User: The target is a bacterial GIY-YIG domain-containing protein.

Target sequence: MSWVCYLLRCADDTLYCGITNDMEKRLAAHNAGEGAKYTRGRLPVSVVYRENCADKSAALKRELKIKRLPRCRKDALLQR

Starting minibinder: QNLDRFDEEYFDSLSAALKQLFLDEYDRFKEEPDDLYIRLGREGMPGDPDDWIRPVFERELAKFLRTIWRKIAALQ

Backbone model:
């Protein structure tokens, strides 16, 4: 079971940052309207970025950094 | 130590139980910004919502961090 930090592209072209230890299950939950409040109003969503993290603590640290990025810097992550 | 900031070294020094407490409270906290975004977003801002939501998120994060750091310190 490995933790990832991810970005979703929402239907309104905004980006949502989250963390999970099961990306497939989490993506399905988002698209079923069982995910975060932010994404429920912006379905469907797709994964456009993910990075592996050693544990939940590492994923949280990365989430905090990514959530604070302006959009252009989040877009740069997608270009890797 | 600035209670308004996430200090990675301090977090890393916590016991497993206190780290788990932080992680659980952070999970609850991050759901709250969506409510604020809905209320503020009714004003119809052009462009990326991240550019106008980020100051709101930073303010709420600082309040959360002050609360949780005080709680953790009291449990030590």
């Amino acid at each position: 079971m490995s933790w990832v930090c991810y970005l979703l592209r929402c239907a309104d072209d905004t980006l949502y940052c989250g963390i999970t230890n099961d990306m497939e299950k989490r993506l399905a939950a988002h698209n079923a309207g069982e995910g975060a409040k932010y994404t429920r109003g912006r379905l469907p969503v797709s994964v456009v970025y993910r990075e592996n993290c050693a544990d939940k603590s590492a994923a949280l640290k990365r989430e905090l950094k990514i959530k604070r990025l302006p959009r252009c810097r989040k877009d740069a992550l997608l270009q890797r | 130590q600035n209670l308004d900031r996430f200090d990675e070294e301090y977090f890393d020094s916590l016991s497993a139980a206190l780290k788990q407490l932080f992680l659980d409270e952070y999970d609850r906290f991050k759901e709250e910004p969506d409510d604020l975004y809905i209320r503020l977003g009714r004003e119809g801002m052009p462009g990326d919502p991240d550019d106008w939501i980020r100051p709101v998120f930073e303010r709420e994060l600082a309040k959360f961090l002050r609360t949780i750091w005080r709680k953790i310190a009291a449990l030590q």

All structures and shifts in binding here are predictions, not measurements.

The first round is Asp50Phe, in the binder's third helix, where the aspartate forms a salt bridge with target Lys74. Does the binder then hold the target more or less avidly?

Advisor: Apparently neither; predicted binding looks unchanged. The phenylalanine lies against target Lys67 and Lys74, and contact with their hydrocarbon stems may make up for the lost charge pair. The starting design stays.

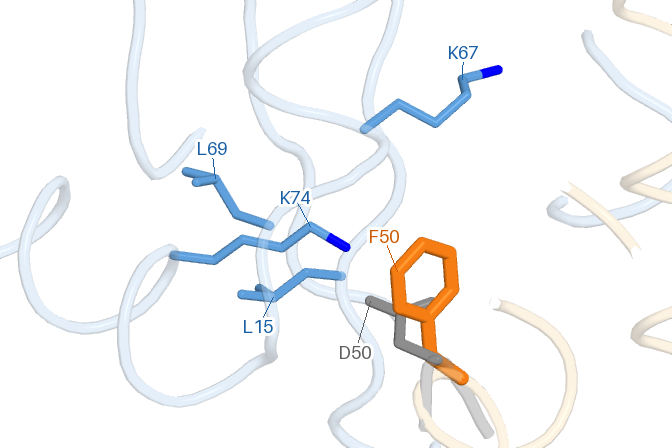
Asp50Phe, with the old side chain in gray, the new one in orange, and target Leu15, Lys67, Leu69 and Lys74 in blue. Only one of the repeated predictions is pictured each time, with dashes for its possible hydrogen bonds; the text counts only contacts that most of the models share.

User: In the same helix, binder Arg54 rests against target Arg68 and Pro70. Is Arg54Tyr an improvement or a regression?

Advisor: Neither; it is predicted to perform on par and is not kept. The tyrosine touches target Arg68 and hydrogen-bonds to it but leaves Pro70, which may be an even trade.

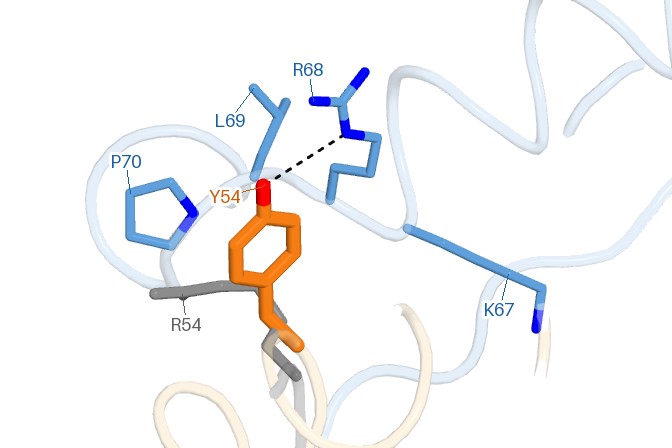
Arg54Tyr beside target Lys67, Arg68, Leu69 and Pro70.

User: Tyr37, in the binder's second helix, leans on target Tyr38. Does Tyr37Phe reduce affinity?

Advisor: No, computed affinity seems steady. Phenylalanine meets the same target ring, suggesting that the hydroxyl adds little. The binder keeps its tyrosine.

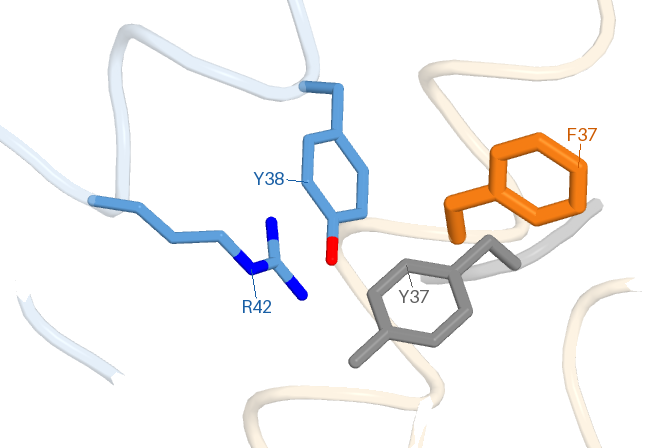
Tyr37Phe with target Tyr38 and Arg42.

User: Arg54Ala shortens the binder side chain that touches target Arg68 and Pro70. Is binding more or less avid?

Advisor: More avid, the prediction suggests, and this becomes the best design so far. Alanine still touches target Arg68, while binder Asp50 switches its salt bridge from target Lys74 to Arg71 and gains contact with Thr14. Removing a positive charge near a basic surface could help, but tyrosine did that without benefit. Alanine's small size or its preference for helices probably contributes.

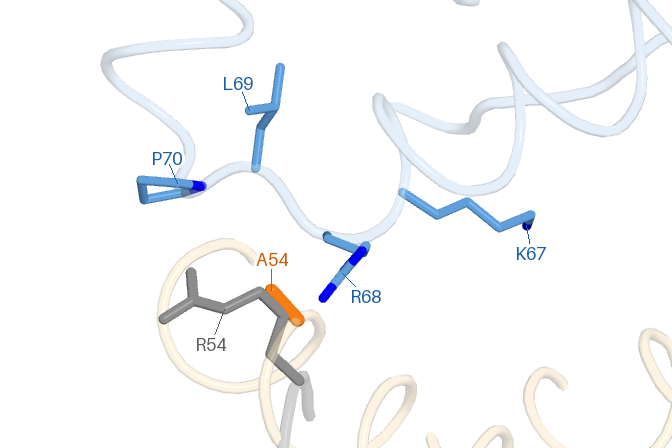
Arg54Ala beside target Lys67, Arg68, Leu69 and Pro70.

User: Glu8, in the binder's first helix, lies against target Lys61. Is Glu8Gln an improvement or a regression over the best design so far?

Advisor: A large predicted regression, so Glu8 stays. Glutamine still touches target Lys61, though binder Phe11 no longer does. Since the two side chains are similar in shape, the likely cause is the loss of negative charge near target Lys61 and Lys65, the latter being Glu8's salt-bridge partner in the starting design.

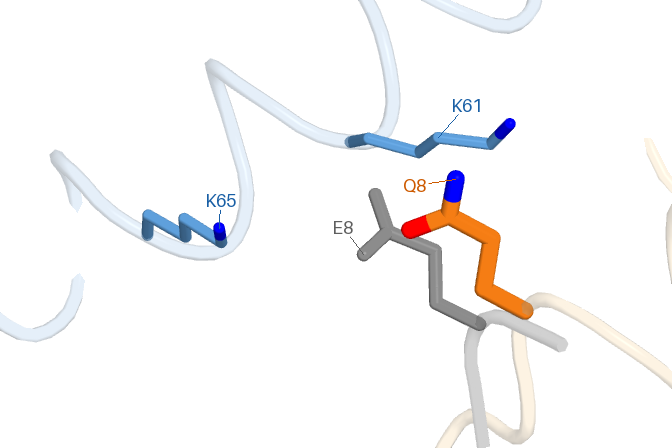
Glu8Gln with target Lys61 and Lys65.

User: Leu23Phe/Pro33Met alters the binder's second helix. Leu23 touches target Lys56 and Leu60, while Pro33 has no lasting contact with the target. Does the pair reduce affinity?

Advisor: No, predicted affinity rises sharply, and both changes are carried forward. Phe23 keeps the leucine's partners and adds target Ser57, while Met33 stays clear of the interface. Binder Phe11 shifts from target Lys61 to Leu60, and binder Asp27 loses its salt bridge to target Lys56. The larger ring may fill the space around Leu60 better, or replacing proline may steady the helix. This round cannot separate the two.

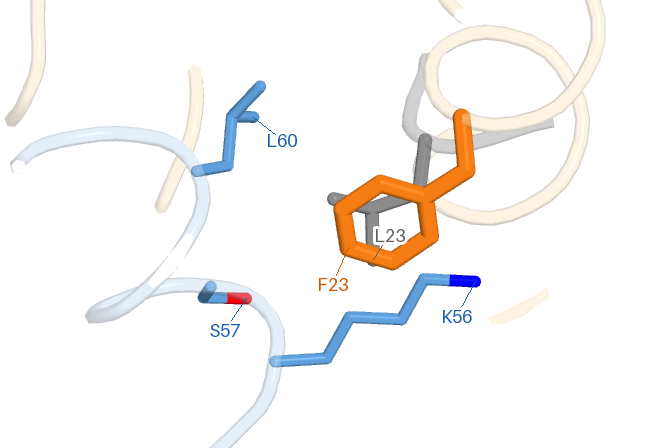
Leu23Phe with target Lys56, Ser57 and Leu60.

User: Pro55, in the binder's third helix, has no regular partner on the target. After Pro55Arg, is binding more or less avid?

Advisor: More avid in the prediction, so Arg55 joins the best design so far. The arginine finds no partner either, but binder Asp51 gains a hydrogen bond to the backbone of target Arg71. Proline lacks the amide hydrogen used in helical hydrogen bonding, so its removal may let the helix sit better.

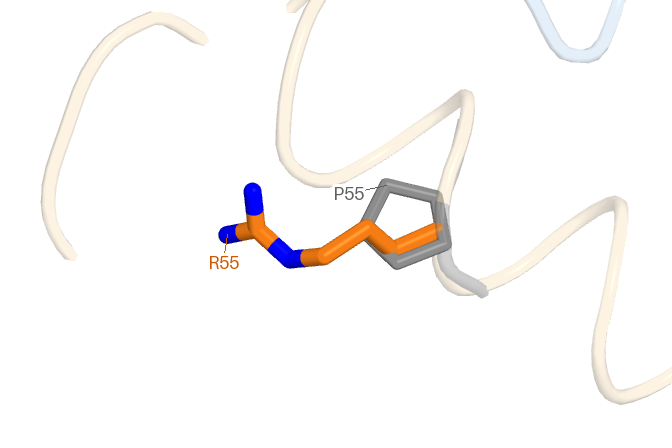
Pro55Arg, with no target residue near enough to be drawn.

User: Lys30, in the binder's second helix, forms a salt bridge with target Glu63. Is Lys30Arg an improvement or a regression?

Advisor: Neither; modelled binding is on par, and Lys30 stays. Arginine preserves the bridge and hydrogen-bonds to target Tyr16, but it also comes close to target Lys67, whose like charge may cancel the gain.

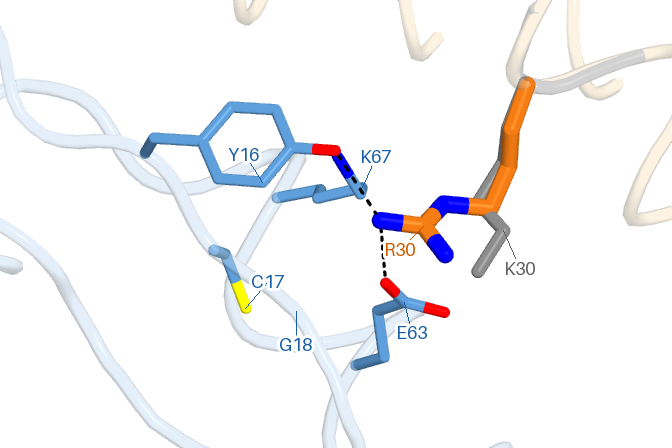
Lys30Arg with target Tyr16, Glu63 and Lys67.

User: Tyr10Arg/Arg55Glu changes positions in the binder's first and third helices, neither in consistent contact with the target. Does it reduce affinity?

Advisor: No, predicted affinity holds steady, and the pair is not adopted. Neither new residue engages the target. Unless the changes offset each other, tolerance of the opposite charge at 55 suggests that the earlier gain comes from losing proline.

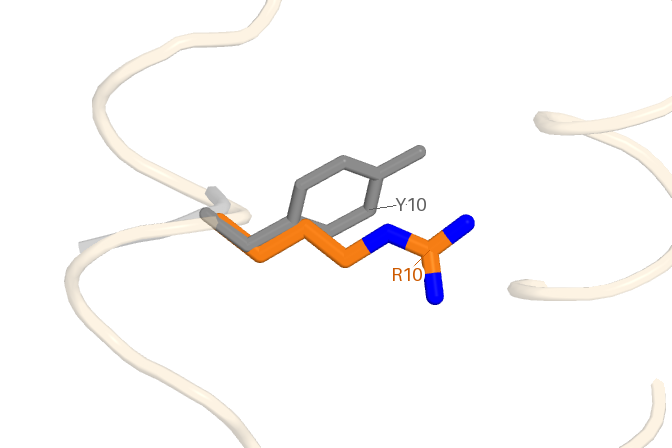
Tyr10Arg, with no target residue within drawing range.

User: Leu61, in the binder's third helix, meets target Leu64. Is binding more or less avid after Leu61Ile?

Advisor: Apparently neither; computed binding looks the same. Isoleucine reaches the same target leucine, so either hydrophobic shape seems to serve. Leu61 remains.

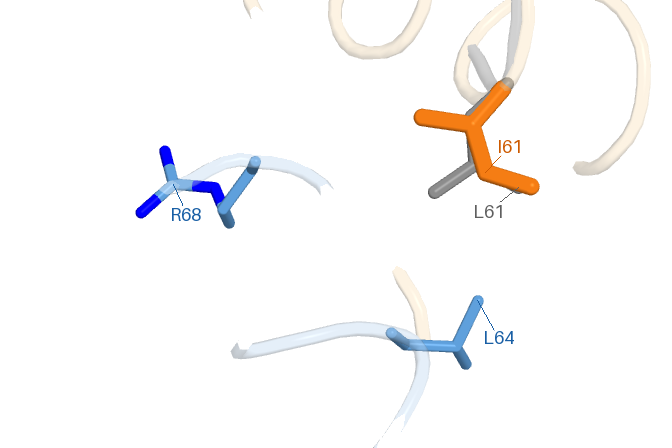
Leu61Ile with target Leu64 and Arg68.

User: Binder Ile53, also in the third helix, sits against target Tyr38. Is Ile53Gln a step forward or back?

Advisor: Neither; it is predicted to match the best design so far and is set aside. Glutamine still touches the tyrosine and adds a hydrogen bond to it, perhaps just repaying the cost of shielding a polar group from water.

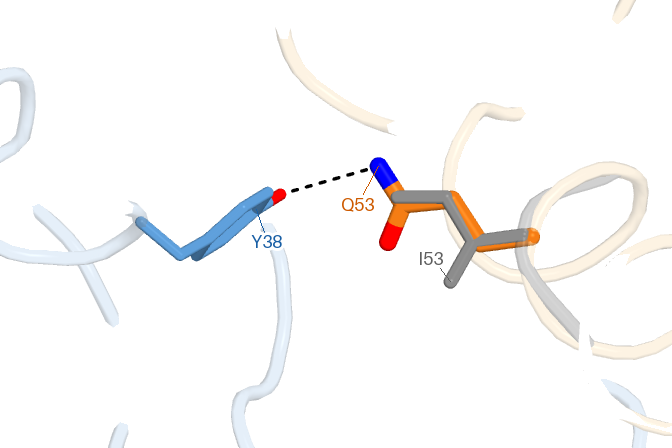
Ile53Gln beside target Tyr38.

User: Binder Phe23 now contacts target Lys56 and Leu60. Does Phe23Tyr reduce affinity?

Advisor: No, expected affinity is about the same. Tyrosine keeps those contacts and hydrogen-bonds to the backbone of target Ser57. The shared ring probably does most of the work, and Phe23 is retained.

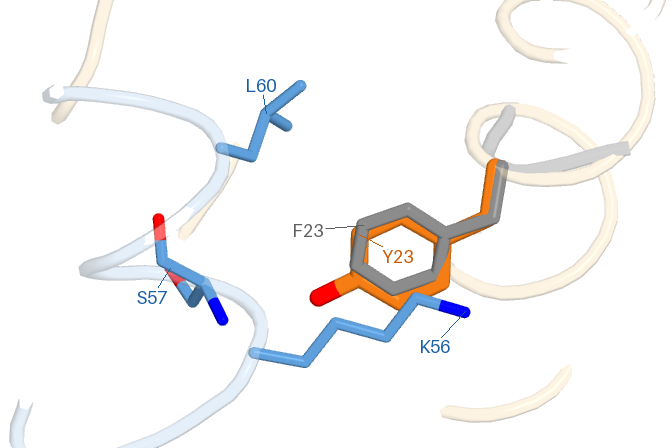
Phe23Tyr with target Lys56, Ser57 and Leu60.

User: Ile53Met replaces the binder isoleucine that touches target Tyr38. Does the binder hold on more or less avidly?

Advisor: Neither, by the prediction, so Ile53 stays. The longer methionine reaches target Thr14 as well as Tyr38, and binder Asp34 gains a hydrogen bond to target Tyr16. Together with the glutamine result, this suggests a tolerant position where extra contacts add little.

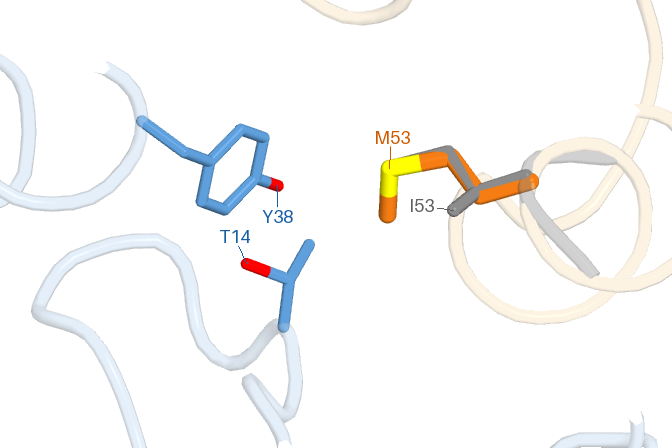
Ile53Met with target Thr14 and Tyr38.

User: Tyr26, in the binder's second helix, nestles among target Leu60, Glu63 and Leu64 and hydrogen-bonds to Glu63. Binder Ala54 touches target Arg68. Is Tyr26His/Ala54Trp an improvement or a regression?

Advisor: A severe regression in predicted binding, and neither change is kept. Histidine reaches the leucines but loses Glu63 entirely. Tryptophan spreads over target Arg68, Leu69 and Pro70 and hydrogen-bonds to the Arg68 backbone. Meanwhile, binder Pro49 leaves target Thr14, and binder Asp50 loses its hydrogen bond to the backbone of target Leu15. The smaller ring at 26, the bulk at 54, or both could be responsible.

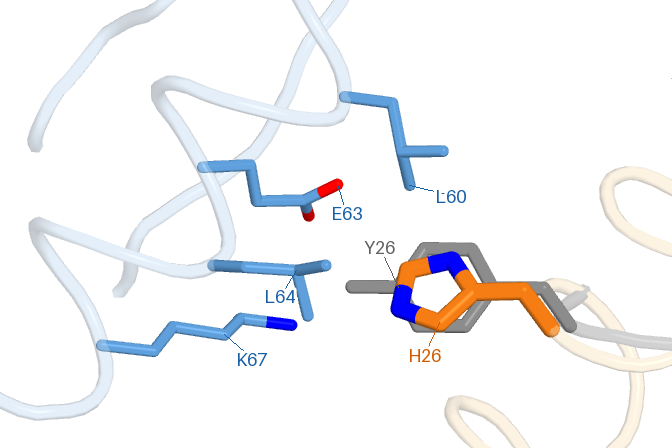
Tyr26His with target Leu60, Glu63, Leu64 and Lys67.

User: Tyr26His/Ile38Tyr pairs the same replacement with another in the binder's second helix, where Ile38 touches target Lys37. Does it reduce affinity?

Advisor: Yes, predicted affinity falls steeply, and the pair is dropped. His26 again misses target Glu63, the binder's new Tyr38 makes no stable contact, and binder Asp34 loses its hydrogen bond to the backbone of target Tyr38. Two large losses sharing Tyr26His point toward the tyrosine's hold on Glu63, though neither round isolates it.

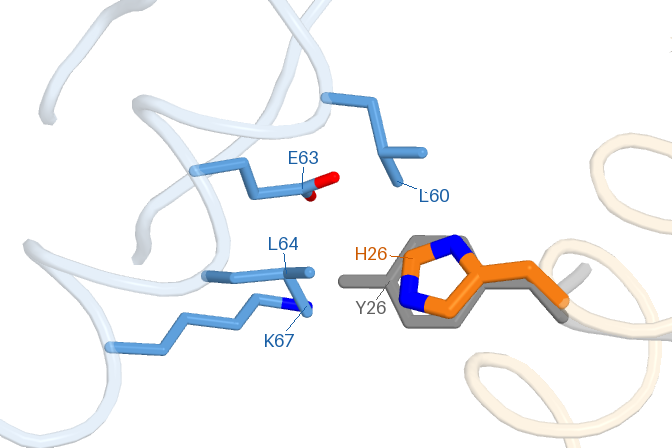
Tyr26His in this variant, beside target Leu60, Glu63, Leu64 and Lys67.

User: Phe57, in the binder's third helix, lies along target Lys67 and Arg68. After Phe57Tyr, is binding more or less avid?

Advisor: Apparently neither; modelled binding is unchanged. The ring covers the same long side chains, and the hydroxyl seems to find no partner. Phe57 stays.

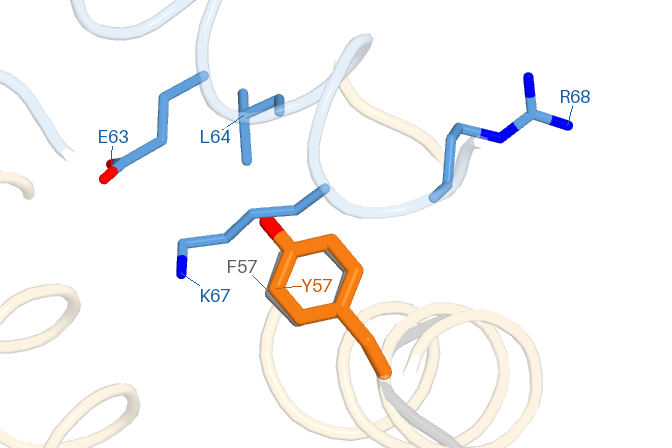
Phe57Tyr with target Glu63, Leu64, Lys67 and Arg68.

User: Asp35, in the binder's second helix, forms a salt bridge with target Lys37, and Pro49, in its third, touches target Thr14. Is Asp35Asn/Pro49Asn an improvement or a regression?

Advisor: A predicted regression, so neither is carried forward. Asn35 offers Lys37 only a hydrogen bond, and Asn49 has no settled contact. Binder Asp50 also lets go of target Thr14 and the Leu15 backbone, and binder Ile53 leaves target Tyr38. The lost charge pair may matter, as may the proline, whose rigidity at the start of the helix could position its neighbors.

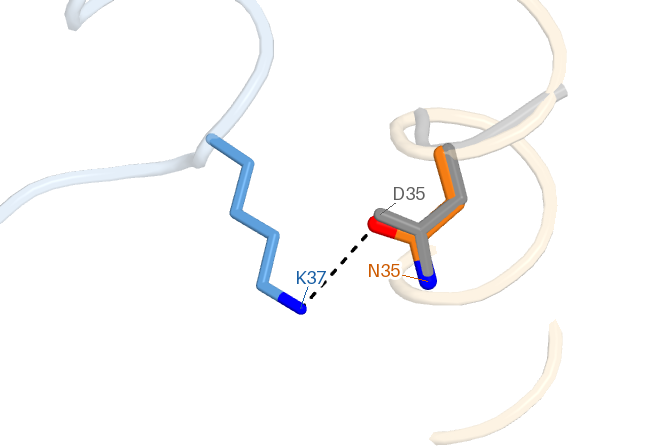
Asp35Asn beside target Lys37.

User: Which design ranks best overall?

Advisor: The one carrying Leu23Phe/Pro33Met/Arg54Ala/Pro55Arg. It is predicted to bind far better than the start, and its interface is modelled with confidence.

Final sequence: QNLDRFDEEYFDSLSAALKQLFFDEYDRFKEEMDDLYIRLGREGMPGDPDDWIARVFERELAKFLRTIWRKIAALQ

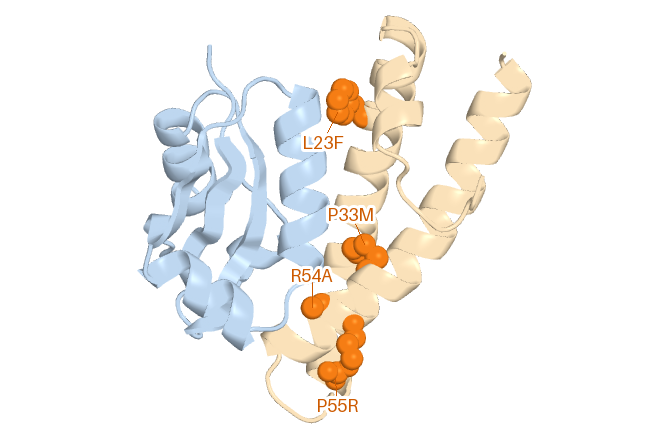
The final complex, with the target in pale blue, the binder in pale orange, and side chains that differ from the start as orange spheres.

User: What does this target want from a binder?

Advisor: The predictions favor a hydrophobic, largely aromatic cover over target Leu60 and Leu64, supplied by binder Phe6, Phe11, Phe22, Phe23, Tyr26 and Leu61. Binder Tyr26 and Lys30 also engage target Glu63. Phenylalanine and tyrosine serve equally at binder positions 23, 37 and 57, as do leucine and isoleucine at 61.

Around that patch, they favor acidic side chains facing the target's basic ones: binder Glu8 and Asp12 by target Lys65 and Lys61, binder Asp35 by target Lys37, and binder Glu58 by target Arg68. The case is clearest for Glu8. Binder Asp50 pairs with target Arg71, although it is replaceable in the starting design.

They also favor a small residue at binder position 54 and no proline at 55. That does not extend to every proline, since Pro49 may be useful. Above all, they argue against neutralizing Glu8 and, from paired changes only, against histidine at 26 or asparagines at 35 and 49. An added hydrogen bond at binder position 23, 30 or 53 brings no predicted gain.